Q: The target is a DUF2835 family protein from Catenovulum: MSYYQIYFFSLDVSYQECSVFYTGQLPNVLLISECGKRIQVPTSNLRRFINSSGLKGRFRMLVDSNNKIMSFEQTS

The starting binder is a nanobody: QVQLVESGGGLVQAGGSLRLSCAASGFTFSSVQTHWYRQAPGKEREWVAAITPGDGRTHYADSVKGRFTISRDNAKNTVYLQMNSLKPEDTAVYYCNVVRNGISREGNEYWGQGTQVTVSA

In silico complex, binder last:
Amino acid sequence: MSYYQIYFFSLDVSYQECSVFYTGQLPNVLLISECGKRIQVPTSNLRRFINSSGLKGRFRMLVDSNNKIMSFEQTS
Amino acid sequence: QVQLVESGGGLVQAGGSLRLSCAASGFTFSSVQTHWYRQAPGKEREWVAAITPGDGRTHYADSVKGRFTISRDNAKNTVYLQMNSLKPEDTAVYYCNVVRNGISREGNEYWGQGTQVTVSA
Repeated sequence: MSYYQIYFFSLDVSYQECSVFYTGQLPNVLLISECGKRIQVPTSNLRRFINSSGLKGRFRMLVDSNNKIMSFEQTS
Repeated sequence: QVQLVESGGGLVQAGGSLRLSCAASGFTFSSVQTHWYRQAPGKEREWVAAITPGDGRTHYADSVKGRFTISRDNAKNTVYLQMNSLKPEDTAVYYCNVVRNGISREGNEYWGQGTQVTVSA
């Protein structure tokens, strides 16, 4: 049986600001959940959500008991 | 230049109420995630409440649920913390914090200087 913690994140990163995700300068970013939980997230997990409007929306993260990110998906 | 200024702190008797304000320059609160934190002497800083950008969803620490309300007035570009049924345990410096997620390793956060809340027995 798997035990998960669920966190929600609001992201609003402009397309211009997303350029750092492709340069290798920023291998991880700090994301702060809607309830104040601070989680370092590999930028590789974020790049697939970037479009011409940037990285914007609400995201759900599932984290296991060892703080491993099990999923990160856009919900809106 | 981004600045956050908290106000509304003070001395209040247990059971009383205070309303904290966080006024901002250099950004719009509707576009950022805003938190209130507090820190009592000798203790770790504690997360208290949050309001999300856009639709303004709110979240609270268990210790304050039902007593505290975070809100945002977009016309005044101000975030509030209404604190009711105050207890001596709520005594702390309260900090306004704004976050823009996903643009730095260390987080893109701004903090106010804090406002003291003291609740007497």

All structures and binding changes here are computed predictions, not measurements.

The first round is p.Gly54Arg + p.Ser104Gly, at binder positions with no steady target contact. What happens?

A: The modelled interface holds level, so the starting design remains the incumbent. Arg54 forms a salt bridge with target Asp12 and Gly104 grazes target Leu26 and Val29, without net benefit.

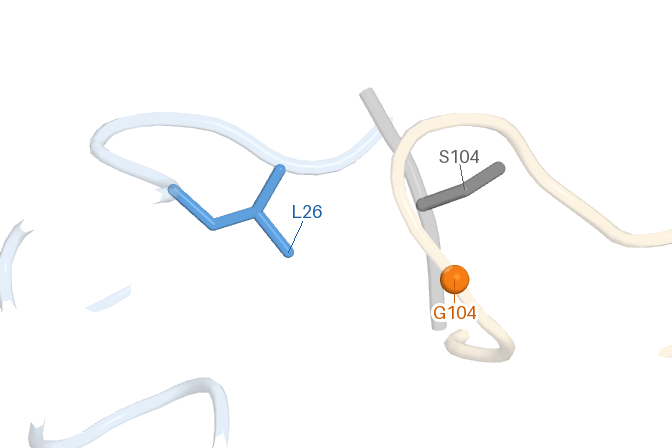
Substitution p.Ser104Gly beside target Leu26, with the old residue gray, the new orange and the target blue. In every panel, a dashed line is a polar contact in that particular model; some don't hold up in repeat predictions, and the text doesn't count them.

Q: What about p.His35Leu + p.Gly102Val + p.Ile103Lys + p.Glu106Leu? Ile103 rests against target Val13 and Glu17, His35 and Gly102 make glancing contacts, and Glu106 has no steady partner.

A: The modelled interaction gets weaker. The binder shifts, and although Leu35 meets target Ile32 and Leu106 reaches target Leu26, Asn28 and Val29, Lys103 only brushes target Val20. Losing the isoleucine's packing and hydrogen bonds to target Ser10 and Asp12 may outweigh those gains.

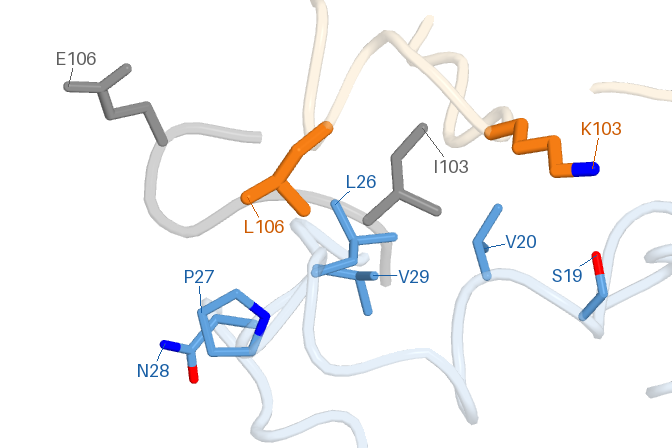
Substitutions p.Ile103Lys + p.Glu106Leu near target Val20, Leu26 and Val29, with the old binder superimposed on the new pose.

Q: And p.Phe29Leu + p.Arg100Lys + p.Arg105Leu + p.Glu106Arg? Arg100 bonds to target Asp12's backbone and pairs with target Glu17, Arg105 skims target Leu26, and the others lack steady contacts.

A: The modelled interface improves, making this the incumbent. Lys100 drops the arginine's contacts, but Leu105 packs against target Val29, and binder Asn101 trades several contacts for backbone pairing with target Asp12 and packing there and on target Val13. A better-seated CDR3 loop may be responsible, though no substitution is isolated.

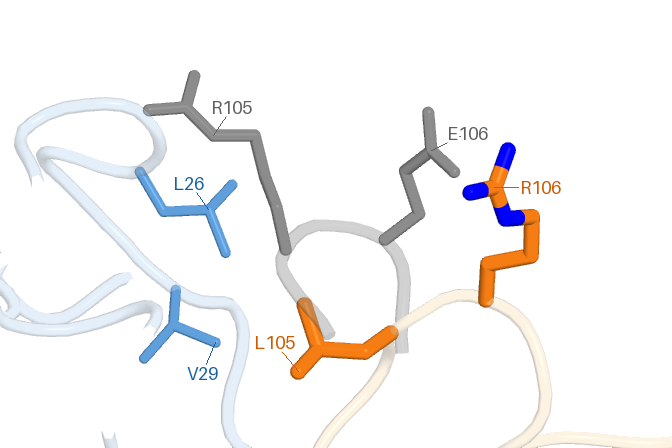
Substitutions p.Arg105Leu + p.Glu106Arg near target Leu26 and Val29, with the old binder superimposed on the new pose.

Q: How does p.Thr52Lys + p.Gly102Leu + p.Ile103Leu + p.Ser104Lys fare? Thr52 touches target Glu34, and Ile103 touches target Val13, Val29 and Leu31. Gly102 and Ser104 pair backbones with target Ile32 and Leu30, respectively.

A: It is computed to be strongly unfavorable. Backbone pairing with target Ile32 and Asp12 disappears, and Leu103 takes over the bond to target Leu30, suggesting that the loop slips out of register.

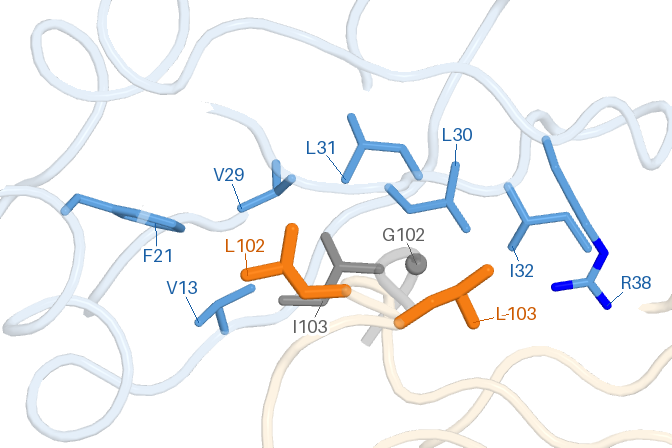
Substitutions p.Gly102Leu + p.Ile103Leu among target Phe21, Val29, Leu30 and Ile32.

Q: Take p.Gln33His + p.Arg57Ser + p.Gly102Val + p.Glu109Phe. Gln33 and Gly102 bond to target Ile32's backbone, while Arg57 and Glu109 form salt bridges with target Glu34 and Arg38.

A: The modelled interface deteriorates sharply. No reliable binding arrangement emerges, so blaming the removal of several polar partners is conjecture.

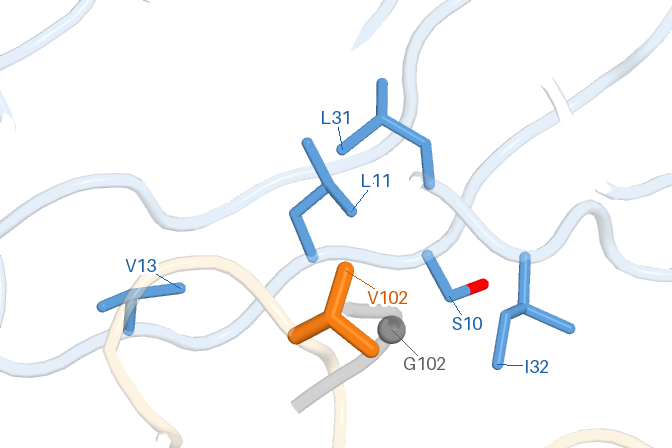
Substitution p.Gly102Val, overlaid on the earlier pose near target Leu11 and Ile32.

Q: What of p.Leu29Phe + p.Lys100Arg + p.Ser104Leu + p.Arg106Ser? Only Ser104 has steady contacts, with target Leu30 and Ile32.

A: The modelled interaction is essentially unchanged, and the incumbent stays. Leu104 keeps the backbone bond to target Leu30, which needs no particular side chain, while binder Leu105 leaves target Val29.

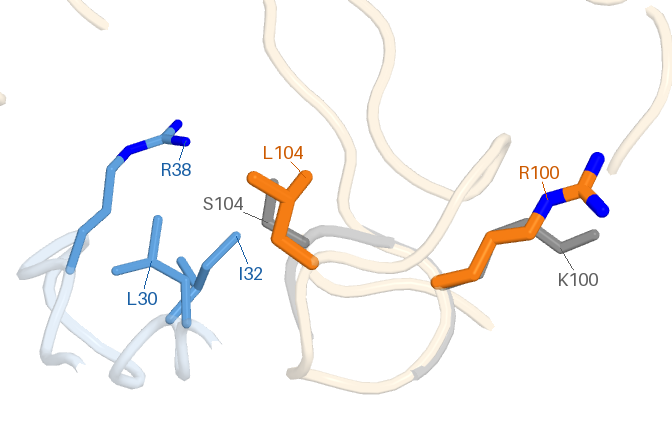
Substitutions p.Lys100Arg + p.Ser104Leu, shown with target Leu30, Ile32 and Arg38.

Q: And p.Gly102Asn + p.Glu109Thr, changing the partners of target Ile32 and Arg38?

A: This is computed to be about neutral and is not kept. Asn102 preserves the backbone pairing and adds a hydrogen bond to target Ser10, perhaps offsetting losses that include the salt bridge and binder Asn101's pairing with target Asp12.

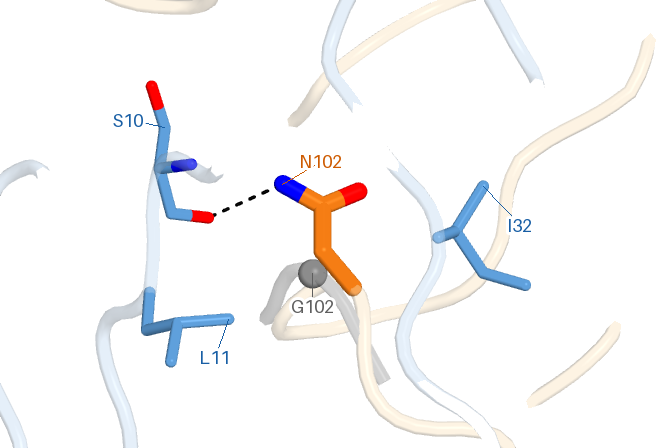
Substitution p.Gly102Asn beside target Ser10, Leu11 and Ile32.

Q: What comes of p.Ala50Met + p.Gly102Pro? Ala50 just reaches target Glu34, and Gly102 pairs with target Ile32.

A: The modelled interaction gets much weaker. Met50 lies against target Glu34 and Pro102 against target Leu11, but backbone bonds to target Ile32 and Asp12 vanish. Proline is rigid and lacks an amide hydrogen, which plausibly disrupts that pairing.

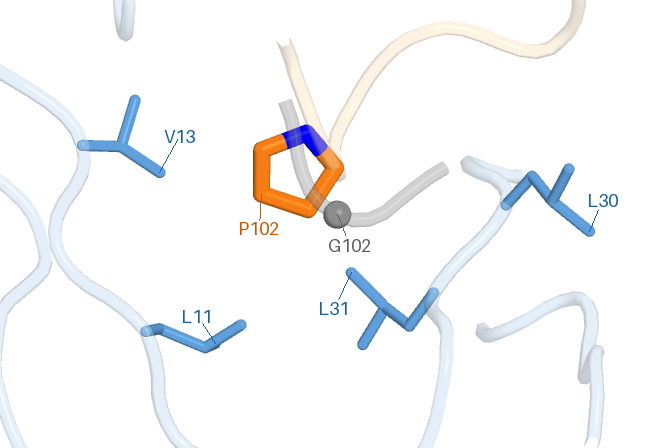
Substitution p.Gly102Pro near target Leu11 and Leu31, with the old binder superimposed on the new pose.

Q: Consider p.Gln33Leu + p.Ala50Leu + p.Arg57Tyr + p.Gly102Leu. Gln33 and Gly102 bond to target Ile32, Arg57 bonds to target Ser10 and Glu34, and Ala50 grazes that glutamate.

A: The combination is computed to be highly unfavorable. The binder cannot be placed with confidence, possibly because these largely hydrophobic replacements suit the polar partners poorly.

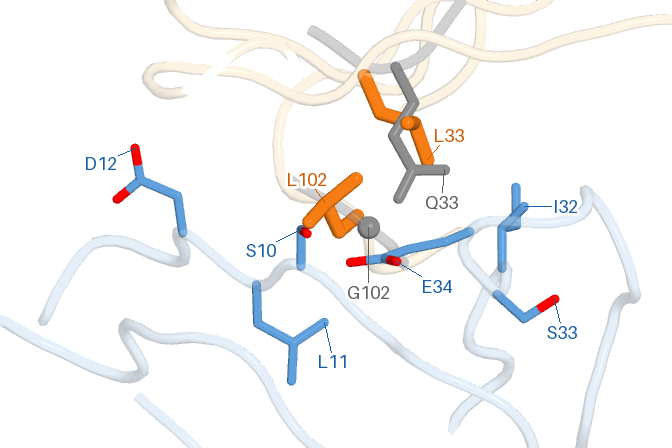
Substitutions p.Gln33Leu + p.Gly102Leu, shown with target Ser10, Ile32 and Glu34.

Q: How about p.Val99Leu + p.Gly102Leu, where both old residues contact target Ile32?

A: The modelled interface deteriorates. Leu99 still touches target Ile32 and Leu102 meets target Leu11 and Val13, but backbone pairing at binder positions 101 and 102 is lost. Extra packing seems a poor exchange for it.

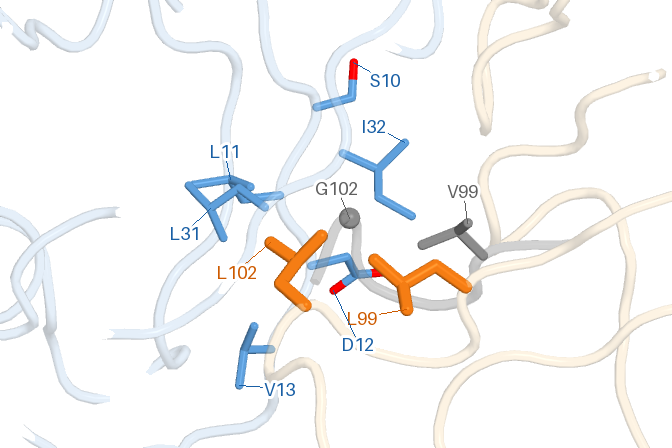
Substitutions p.Val99Leu + p.Gly102Leu near target Leu11, Val13 and Ile32.

Q: Next is p.Arg57Asp + p.Asn101Phe. Arg57 engages target Ser10, Glu34 and Arg58, while Asn101 lies along target Asp12 and Val13.

A: A far weaker modelled interaction results. Phe101 retains the backbone pairing, but Asp57 has no steady partner and binder His59 loses its hydrogen bond to target Glu34. Reversing the charge near that glutamate is the likelier cause.

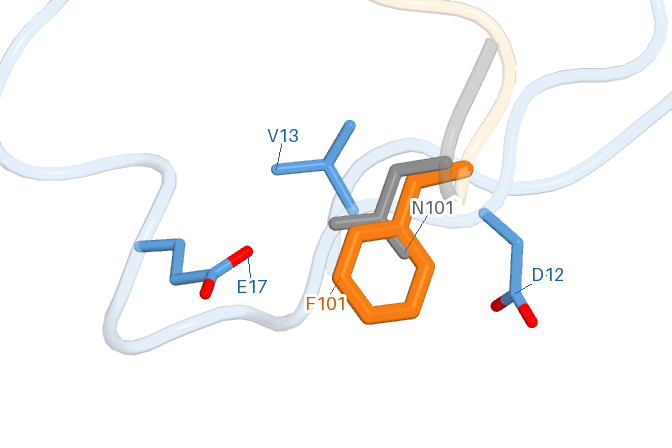
Substitution p.Asn101Phe beside target Asp12, Val13 and Glu17.

Q: And p.Gln33Asn + p.Leu105Tyr? Gln33 bonds to target Ile32's backbone, and Leu105 sits on target Val29.

A: The modelled interface rates about the same, leaving the incumbent in place. Asn33 bonds to target Ser10's backbone instead, and Tyr105 covers target Val20, Phe21 and Leu26, apparently an even trade.

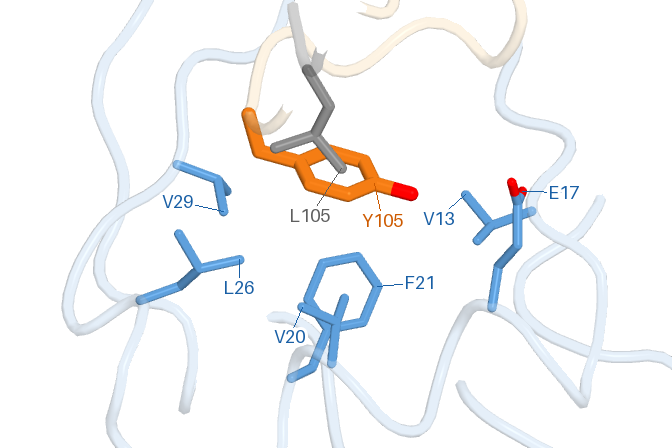
Substitution p.Leu105Tyr among target Val20, Phe21, Leu26 and Val29.

Q: What does p.Gly56Ala + p.Ser104Leu do? Gly56 has no steady partner, and Ser104 contacts target Leu30 and Ile32.

A: The modelled interaction gets stronger, and this becomes the incumbent. Leu104 holds target Leu30, binder Asn101 adds a hydrogen bond to target Asp12, and binder Ile103 reaches target Leu11, though a few contacts lapse. Ala56 makes no steady contact and Leu104 also appears in a neutral round, so the cause is uncertain.

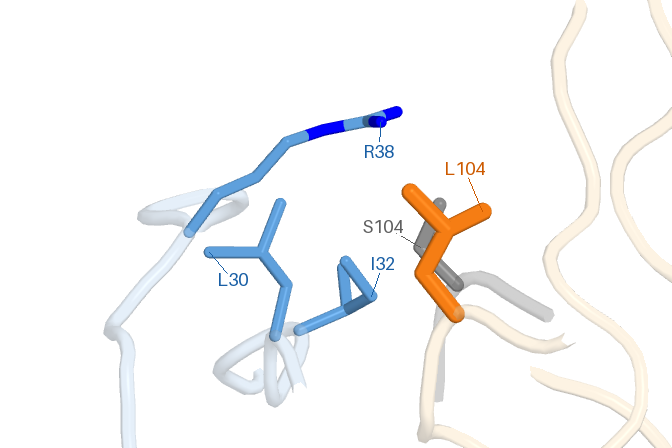
Substitution p.Ser104Leu beside target Leu30, Ile32 and Arg38.

Q: What about p.Asn101Val + p.Ile103Val? Asn101 bonds to target Asp12, and Ile103 nestles among target Leu11, Val13, Val29 and Leu31.

A: Predicted binding hardly moves, so neither is kept. Val101 maintains backbone pairing, and Val103 fills much the same hydrophobic patch, exchanging target Leu11 for Phe21. Both roles appear preserved.

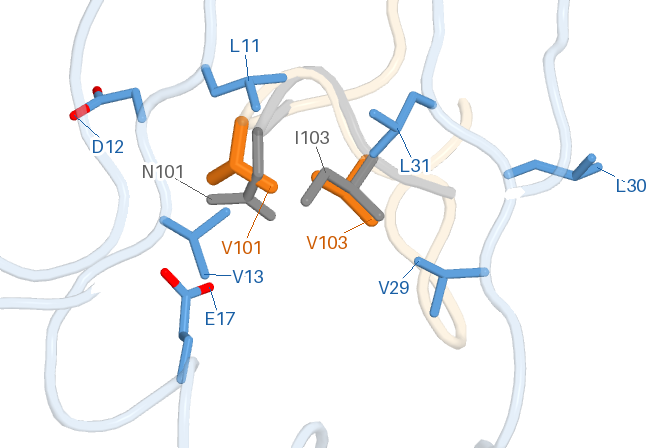
Substitutions p.Asn101Val + p.Ile103Val near target Asp12, Val13, Val29 and Leu31.

Q: And p.Thr52Ser + p.Pro53Gln + p.His59Trp + p.Leu104Phe? Thr52 and His59 contact target Glu34, Pro53 touches target Ser10, and Leu104 pairs with target Leu30.

A: The modelled interface deteriorates greatly. Phe104 packs more broadly, but Ser52 and Gln53 largely disengage, Trp59 lacks histidine's hydrogen bond to target Glu34, and binder Arg57 loses its bond to target Ser10. These CDR2 losses probably dominate.

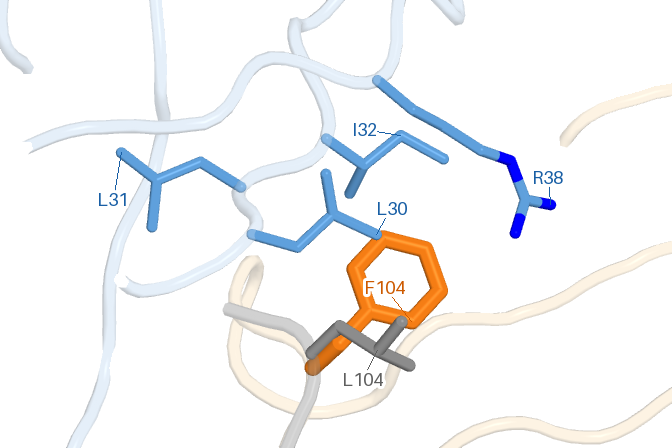
Substitution p.Leu104Phe against target Leu30, Leu31, Ile32 and Arg38.

Q: How does p.Ile103Asp + p.Leu104Glu fare? The old residues cover target Leu11, Val13 and Val29 through Leu31.

A: It is computed to be very unfavorable. The binder shifts, Asp103 sits near the similarly charged target Glu17, Glu104 disengages, and binder Gly102 loses its pairing with target Ile32. Burying acidic groups on this hydrophobic surface is probably too costly.

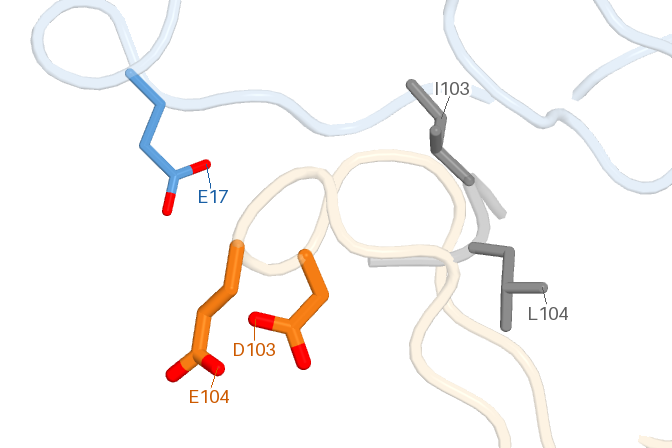
Substitutions p.Ile103Asp + p.Leu104Glu with target Glu17, the old binder superimposed on the new pose.

Q: Which design is best overall?

A: The one carrying p.Phe29Leu + p.Gly56Ala + p.Arg100Lys + p.Ser104Leu + p.Arg105Leu + p.Glu106Arg: QVQLVESGGGLVQAGGSLRLSCAASGFTLSSVQTHWYRQAPGKEREWVAAITPGDARTHYADSVKGRFTISRDNAKNTVYLQMNSLKPEDTAVYYCNVVKNGILLRGNEYWGQGTQVTVSA

Its modelled interaction is far stronger than the starting design's, with moderate confidence in the predicted interface.

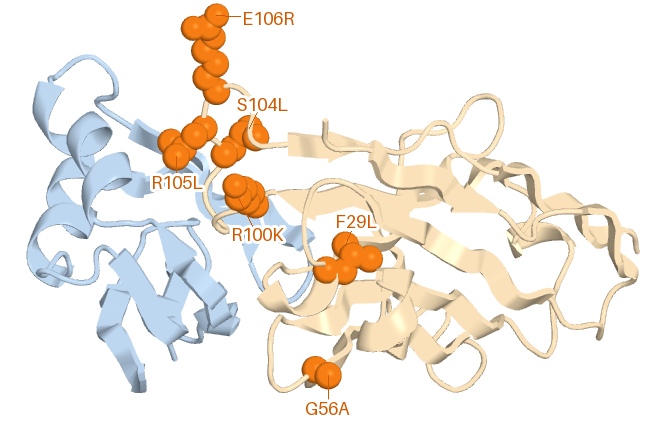
The final complex, with the target pale blue, the binder pale orange and the changed side chains as orange spheres.

Q: What does this target want from a binder?

A: The predictions favor a CDR3 whose backbone at 101, 102 and 104 pairs with target Asp12, Ile32 and Leu30. Binder position 101 accepts asparagine or valine, 102 glycine or asparagine, and 104 leucine or serine. Position 103 suits isoleucine or valine against target Val13, Val29 and Leu31. Alongside, binder Val99 covers target Ile32, and binder Glu109 makes an apparently replaceable salt bridge with target Arg38.

They also favor polar surroundings for target Glu34, supplied by binder Gln33, Thr52, Arg57 and His59. They disfavor designs with valine, leucine or proline at 102, a charge at 103, or a replacement for Arg57, although each of those changes comes with other substitutions, so individual blame remains an inference.